# Fitting a nanobody to a helix-turn-helix protein

The target is an HTH cro/C1-type domain-containing protein from Bacillales, possibly just one domain of it: MENMQLAQRIRAFRKLKGFTQQELAEKSGVSLALLGAVERGNRRADEQMLTKIAQCLGISLAELKSDL

The starting binder is a 125-residue nanobody, numbered sequentially along its chain: QVQLQESGGGLVQPGGSLRLSCAASGFTLREYGMSWVRQAPGEGREWVSYISGELGFTYYADSVKGRFTIARDNVKNTLYLLMDSLKSDDTAVYYCARVNPRGGSSTIIGLLGVWGQGTQVTVSS

Structure prediction before any mutation:
Amino acid sequence: MENMQLAQRIRAFRKLKGFTQQELAEKSGVSLALLGAVERGNRRADEQMLTKIAQCLGISLAELKSDL
Amino acid sequence: QVQLQESGGGLVQPGGSLRLSCAASGFTLREYGMSWVRQAPGEGREWVSYISGELGFTYYADSVKGRFTIARDNVKNTLYLLMDSLKSDDTAVYYCARVNPRGGSSTIIGLLGVWGQGTQVTVSS
Repeated sequence: MENMQLAQRIRAFRKLKGFTQQELAEKSGVSLALLGAVERGNRRADEQMLTKIAQCLGISLAELKSDL
Repeated sequence: QVQLQESGGGLVQPGGSLRLSCAASGFTLREYGMSWVRQAPGEGREWVSYISGELGFTYYADSVKGRFTIARDNVKNTLYLLMDSLKSDDTAVYYCARVNPRGGSSTIIGLLGVWGQGTQVTVSS
């Protein structure tokens, strides 16, 4: 459940920034395969990965994650 | 209680300018992502602009980029949309909205959980 909610939020903010998955992967240093799996809800993203993603998307880690 | 109240809409000629305000109460505005969304008659909601919480980075739909500016005044706890070079296509009800921190959605509009009542903008020659 948490994986799908987070996956959806990553996709929403990625689209907000105007990035493809490939562009976000390149800028964040996360592999495209891993980012794709996270956005599909098939893999958990750890906090280090989420921090890199949030930085690239111009939002705080708390804003990217749902209720803590 | 959390509330948003928009104001500043009106009738304006093409090429004109307006400044919309959104007064927030019951929460600290800069702690949350905030958005402007508009809805033209008979159409769905269209995302317009977003400002990230804390960091304050701004984002715009392609249709308004270069003409609209989202800003916030953290002292007045108020969000603004400065609209320049208005066109007839900009005619709509404009809503401000706050991100739902518990929200899960693949769209920005779907992440918004608190909405104002809207303010009408009409661009007509």

Every structure and binding effect described here is computed, not measured.

The site has two parts. A target helix running through Gln5, Arg9, Ala12, Phe13 and Leu16 meets the nanobody's CDR3 loop, while the target stretch from Leu57 to Glu63 meets CDR2. Each round mutates the running best, initially the starting binder, and only improvements are carried forward.

## Round 1: Position 108

Binder Ile108 rests against target Ala12, Phe13 and Leu16. Could tyrosine in place of Ile108 give a tighter hold?

Result: No, the predicted hold is far looser. No reliable bound structure emerges, but a large ring with a polar tip probably fits this nonpolar patch poorly.

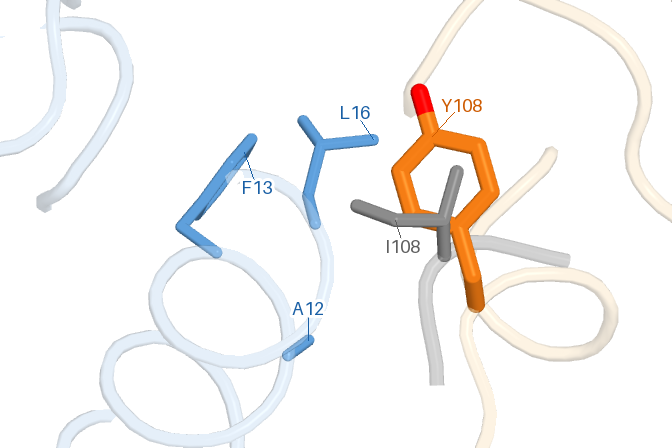
Tyrosine (new, orange) in place of Ile108 (old, gray), overlaid on the earlier pose beside target Ala12, Phe13 and Leu16 (blue). Here and below, any dashes link polar atoms that lie close in one sampled model; the text follows the consensus of the predictions, so the two can differ.

## Round 2: Position 111

Binder Leu111 also lies against target Ala12 and Phe13. Is it true that serine in place of Leu111 would leave binding unaffected?

Result: No, predicted binding drops sharply. The variant cannot be placed with confidence. Small, polar serine likely leaves bare the greasy surface that leucine covers.

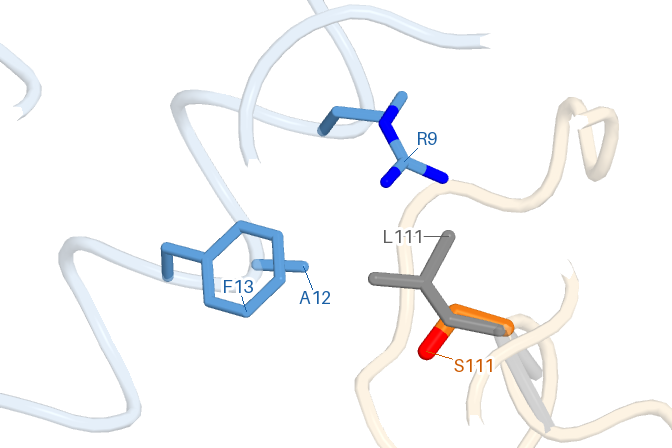
Serine in place of Leu111, overlaid near target Arg9, Ala12 and Phe13.

## Round 3: Positions 100 and 107

In CDR3, Asn100 only grazes target Arg9, and Thr107 grazes target Ala12. With tyrosine in place of Asn100 and phenylalanine in place of Thr107, is binding tighter, looser or the same?

Result: Much looser, by prediction. There is no dependable structure to inspect. Either ring might crowd the helix, since light contact need not mean spare room.

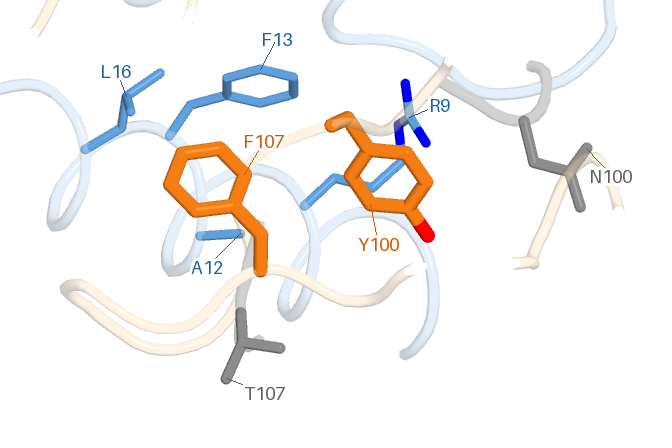
Tyrosine and phenylalanine in place of Asn100 and Thr107, overlaid near target Arg9, Ala12, Phe13 and Leu16.

## Round 4: Position 50

Tyr50 in CDR2 touches target Phe13 and Leu16 and hydrogen-bonds to target Glu63. Is binding preserved with asparagine in place of Tyr50?

Result: No, predicted binding is reduced. The new arrangement is uncertain, but asparagine seems too short to span both parts of the site as tyrosine does.

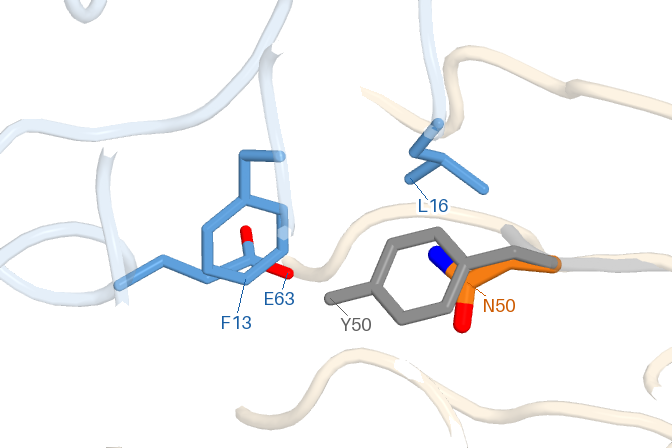
Asparagine in place of Tyr50, overlaid near target Phe13, Leu16 and Glu63.

## Round 5: Positions 104 and 106

In CDR3, Gly104 brushes target Gln5 and Gln8, while Ser106 leans on target Arg11. True or false: would alanine in place of Gly104, with aspartate in place of Ser106, favor binding?

Result: True. Predicted binding improves, and both mutations join the running best. Ala104 settles against target Gln5. Asp106 forms salt bridges with target Arg11 and Lys15, plus a backbone hydrogen bond to Lys15. A negative charge beside two positive ones is an appealing explanation, though neither mutation is tested alone.

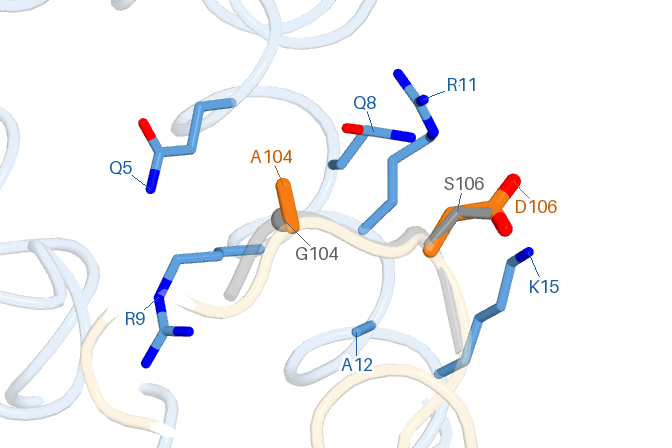
Alanine and aspartate in place of Gly104 and Ser106, with target Gln5, Gln8, Arg11 and Lys15.

## Round 6: Position 33

Gly33 in CDR1 scarcely reaches target Glu63. Would asparagine in place of Gly33 improve on the running best?

Result: No, it is a large predicted setback. No trustworthy pose is found. Asparagine may struggle to fit its polar amide among the existing neighbors.

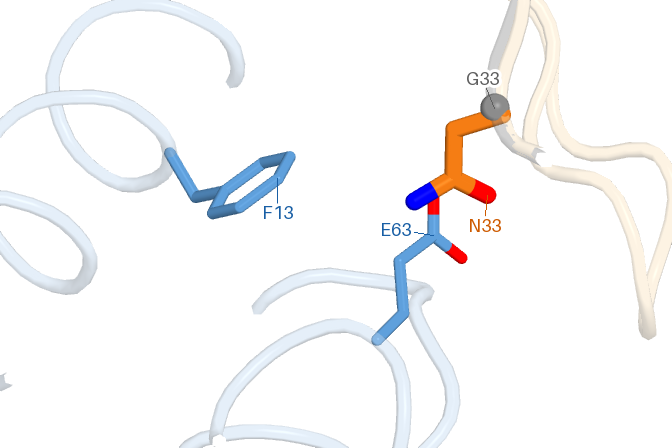
Asparagine in place of Gly33, overlaid near target Phe13 and Glu63.

## Round 7: Positions 106 and 107

Binder Asp106 pairs with target Arg11 and Lys15, and binder Thr107 skims target Ala12. Could glutamine in place of Asp106 and tyrosine in place of Thr107 tighten the hold?

Result: No, the computed hold is far looser. The contacts are unresolved. Lost charge could be responsible, as could a ring at binder position 107, a feature shared with round 3.

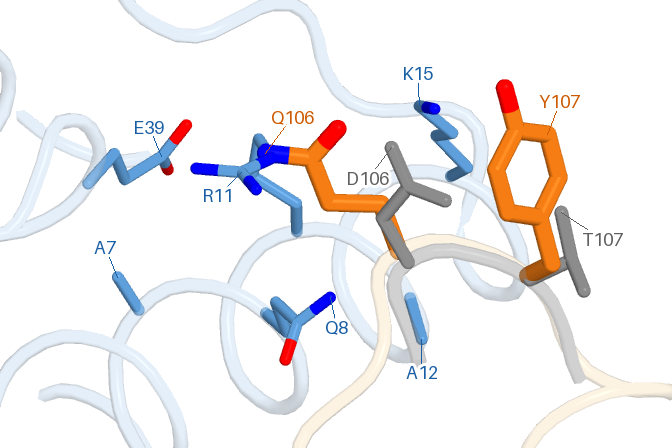
Glutamine and tyrosine in place of Asp106 and Thr107, overlaid near target Arg11, Ala12 and Lys15.

## Round 8: Positions 55 and 104

Leu55 in CDR2 sits against target Ile59, and Ala104 in CDR3 against target Gln5. Is it true that glutamine in place of Leu55 and serine in place of Ala104 would leave binding unaffected?

Result: No, predicted binding drops. Gln55 finds no stable contact, and binder Tyr59 loses its hydrogen bond to target Gly58. Ser104 still touches target Gln5 and adds a hydrogen bond to Gln8, while the backbone of binder Asn100 gains one to target Arg9. The CDR2 losses apparently outweigh these gains.

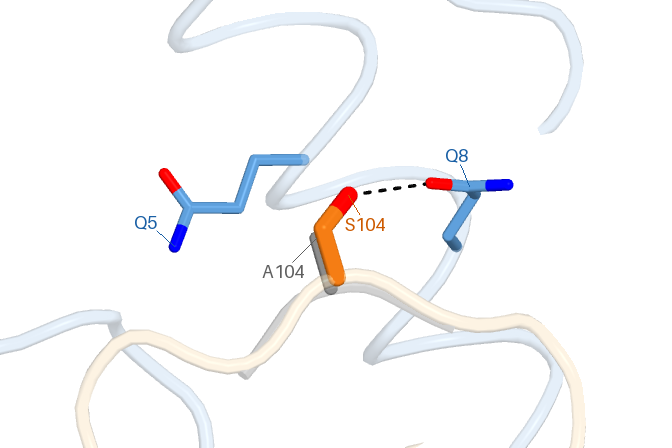
Serine in place of Ala104, with target Gln5 and Gln8.

## Round 9: Positions 104 and 108

Binder Ala104 touches target Gln5, while binder Ile108 covers target Ala12, Phe13 and Leu16. What is the verdict on serine in place of Ala104 with tyrosine in place of Ile108: tighter, looser or the same?

Result: Far looser in the prediction, with no convincing pose. Tyrosine is the likelier culprit, given its effect alone in round 1.

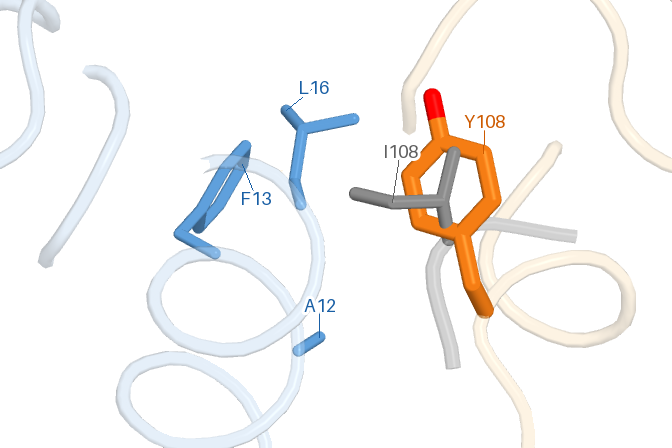
Tyrosine in place of Ile108, overlaid near target Ala12, Phe13 and Leu16.

## Round 10: Position 99

Val99 in CDR3 makes only glancing contact with target Arg9. Is binding preserved with leucine in place of Val99?

Result: Predicted binding is preserved and improved, so Leu99 is carried forward. It reaches target Phe13 and Glu63, and the backbone of binder Asn100 gains a hydrogen bond to target Arg9. One extra carbon plausibly fills a gap while keeping the position nonpolar.

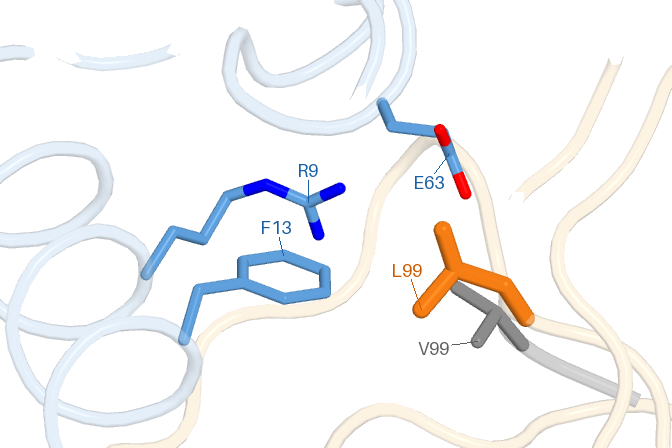
Leucine in place of Val99, with target Arg9, Phe13 and Glu63.

## Round 11: Position 57

Phe57 in CDR2 lies over target Gly58. True or false: would asparagine in place of Phe57 favor binding?

Result: True, as computed, and Asn57 enters the running best. It hydrogen-bonds to the backbone of target Gly58. A loop glycine offers mostly backbone, which probably suits a small amide better than an aromatic ring.

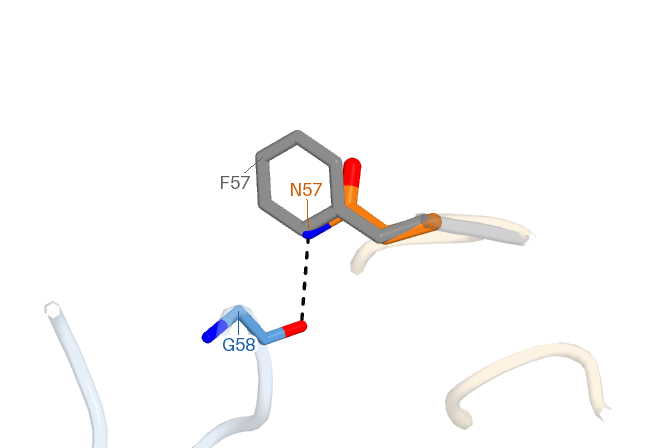
Asparagine in place of Phe57, with target Gly58.

## Round 12: Positions 50 and 99

Binder Tyr50 and Leu99 both contact target Phe13 and Glu63, and the tyrosine also meets target Leu16. Would valine in place of Tyr50 and glutamine in place of Leu99 improve on the running best?

Result: No, the modelled setback is large. With no credible pose the cause is uncertain, but both mutations could reduce nonpolar cover over target Phe13.

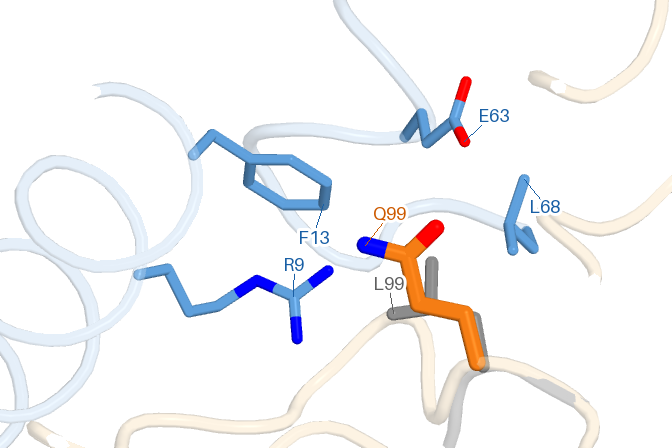
Glutamine in place of Leu99, overlaid near target Arg9, Phe13 and Glu63.

## Round 13: Position 52

Ser52 in CDR2 now rests against target Ile59. Could valine in place of Ser52 give a tighter hold?

Result: No, a looser hold is predicted. Valine keeps that contact, but binder Tyr32 and Pro101 leave target Leu68, and binder Tyr59 loses its bond to target Gly58. Binder Arg102 and Ile108 pick up target Leu68 and Ala12, respectively. The branched side chain may nudge the interface into a poorer fit.

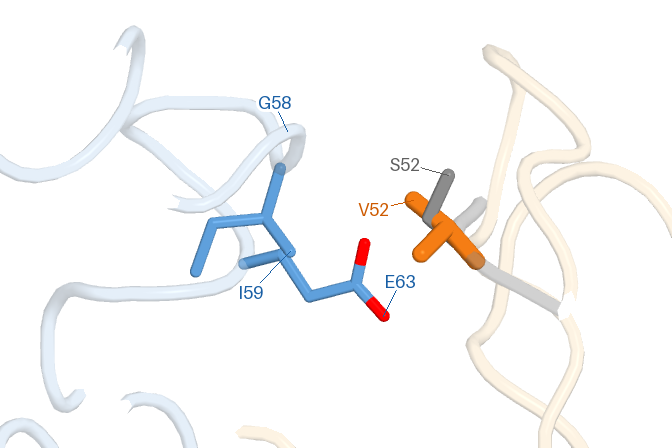
Valine in place of Ser52, with target Gly58, Ile59 and Glu63.

## Round 14: Position 32

Tyr32 in CDR1 touches target Leu68. Is it true that methionine in place of Tyr32 would leave binding unaffected?

Result: Yes, predicted binding is essentially unaffected, and the running best keeps tyrosine. Met32 touches target Glu63 instead, seemingly trading one contact for another of similar worth.

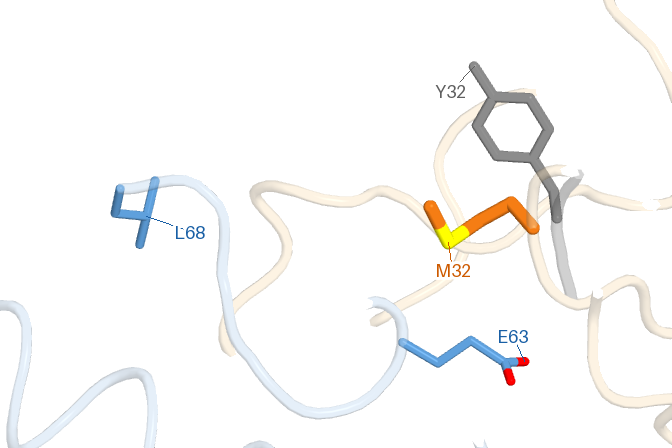
Methionine in place of Tyr32, with target Glu63 and Leu68.

## Round 15: Positions 33 and 50

Binder Gly33 grazes target Glu63, while binder Tyr50 hydrogen-bonds to it and covers target Phe13 and Leu16. With leucine in place of Gly33 and alanine in place of Tyr50, is binding tighter, looser or the same?

Result: About the same by prediction, so the running best stands. Ala50 hardly reaches target Leu16, but the Leu33 backbone hydrogen-bonds to target Glu63. Binder Asn57 gains packing against target Gly58, and binder Asp106 loses its salt bridge to target Lys15.

Earlier mutations at both positions fare poorly, so these two may compensate for each other, with leucine using space that tyrosine vacates. The contacts alone do not establish this.

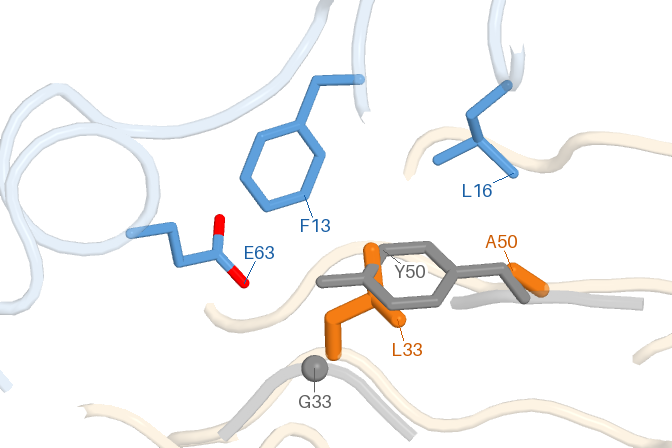
Leucine and alanine in place of Gly33 and Tyr50, with target Phe13, Leu16 and Glu63.

## Round 16: Position 99

Binder Leu99 nestles against target Phe13 and Glu63. Is binding preserved with aspartate in place of Leu99?

Result: No, predicted binding is greatly reduced. Asp99 forms a salt bridge with target Arg9 but gives up leucine's packing. Binder Gly103 loses its backbone bond to that arginine, binder Ser52 leaves target Ile59, and binder Pro101 shifts its packing from target Leu68 to Ser66. The salt bridge probably cannot repay the cost of putting a negative charge beside an aromatic ring and a glutamate.

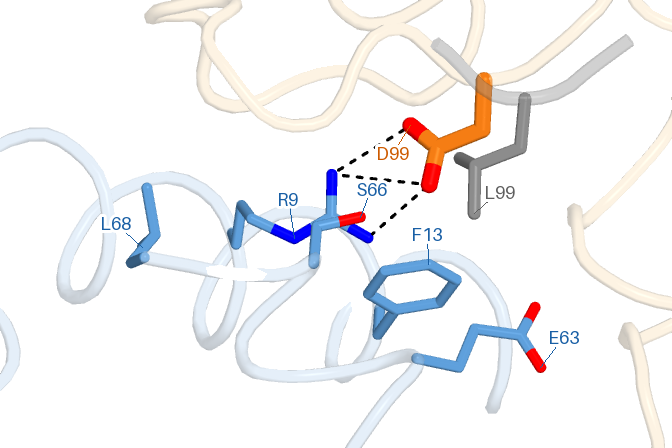
Aspartate in place of Leu99, with target Arg9, Phe13, Glu63, Ser66 and Leu68.

## Round 17: Positions 99 and 111

Binder Leu99 and Leu111 share target Phe13 and also touch target Glu63 and Ala12, respectively. True or false: would histidine in place of Leu99 and methionine in place of Leu111 favor binding?

Result: False; the pair is predicted to disfavor binding strongly. No reliable complex emerges. Histidine's polar ring is the more drastic change, though methionine may contribute.

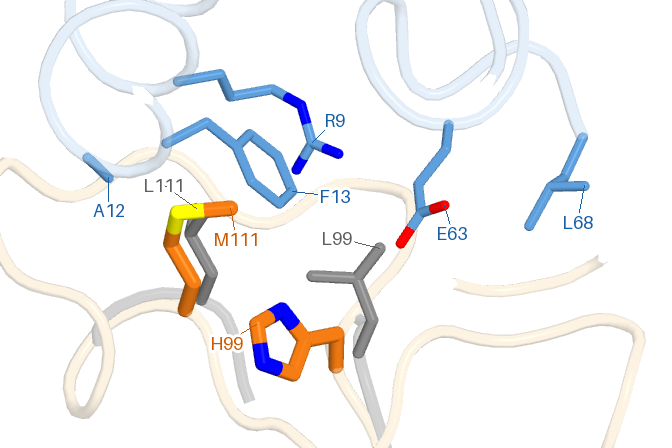
Histidine and methionine in place of Leu99 and Leu111, overlaid near target Ala12, Phe13 and Glu63.

## What this target wants

The overall best design comes from round 11. It carries Asn57, Leu99, Ala104 and Asp106 and is predicted to bind far better than the start.

Its sequence is: QVQLQESGGGLVQPGGSLRLSCAASGFTLREYGMSWVRQAPGEGREWVSYISGELGNTYYADSVKGRFTIARDNVKNTLYLLMDSLKSDDTAVYYCARLNPRGASDTIIGLLGVWGQGTQVTVSS

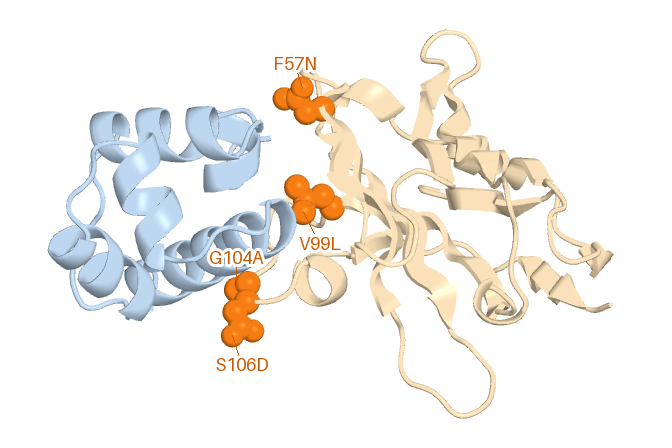
The final complex, with the target pale blue, the binder pale orange and side chains that differ from the start as orange spheres.

The predictions favor a nonpolar core over target Ala12, Phe13 and Leu16, supplied by binder Leu99, Ile108 and Leu111 alongside Trp47 and Tyr59, which are never varied. Binder Tyr50 links this core to target Glu63, and its loss is tolerated only in the variant pairing Ala50 with Leu33.

Around the core, they favor binder side chains matched to their surroundings: asparagine at 57 for the target's loop backbone, small serine at 52 and probably leucine at 55 beside target Ile59, and aspartate at 106 near target Arg11 and Lys15, together with alanine at 104.

They disfavor polar or charged replacements in the core, tyrosine at binder position 108, asparagine at 33 and possibly rings at 100 or 107. A new hydrogen bond or salt bridge is not expected to help if it costs the nonpolar packing on target Phe13 or Ile59.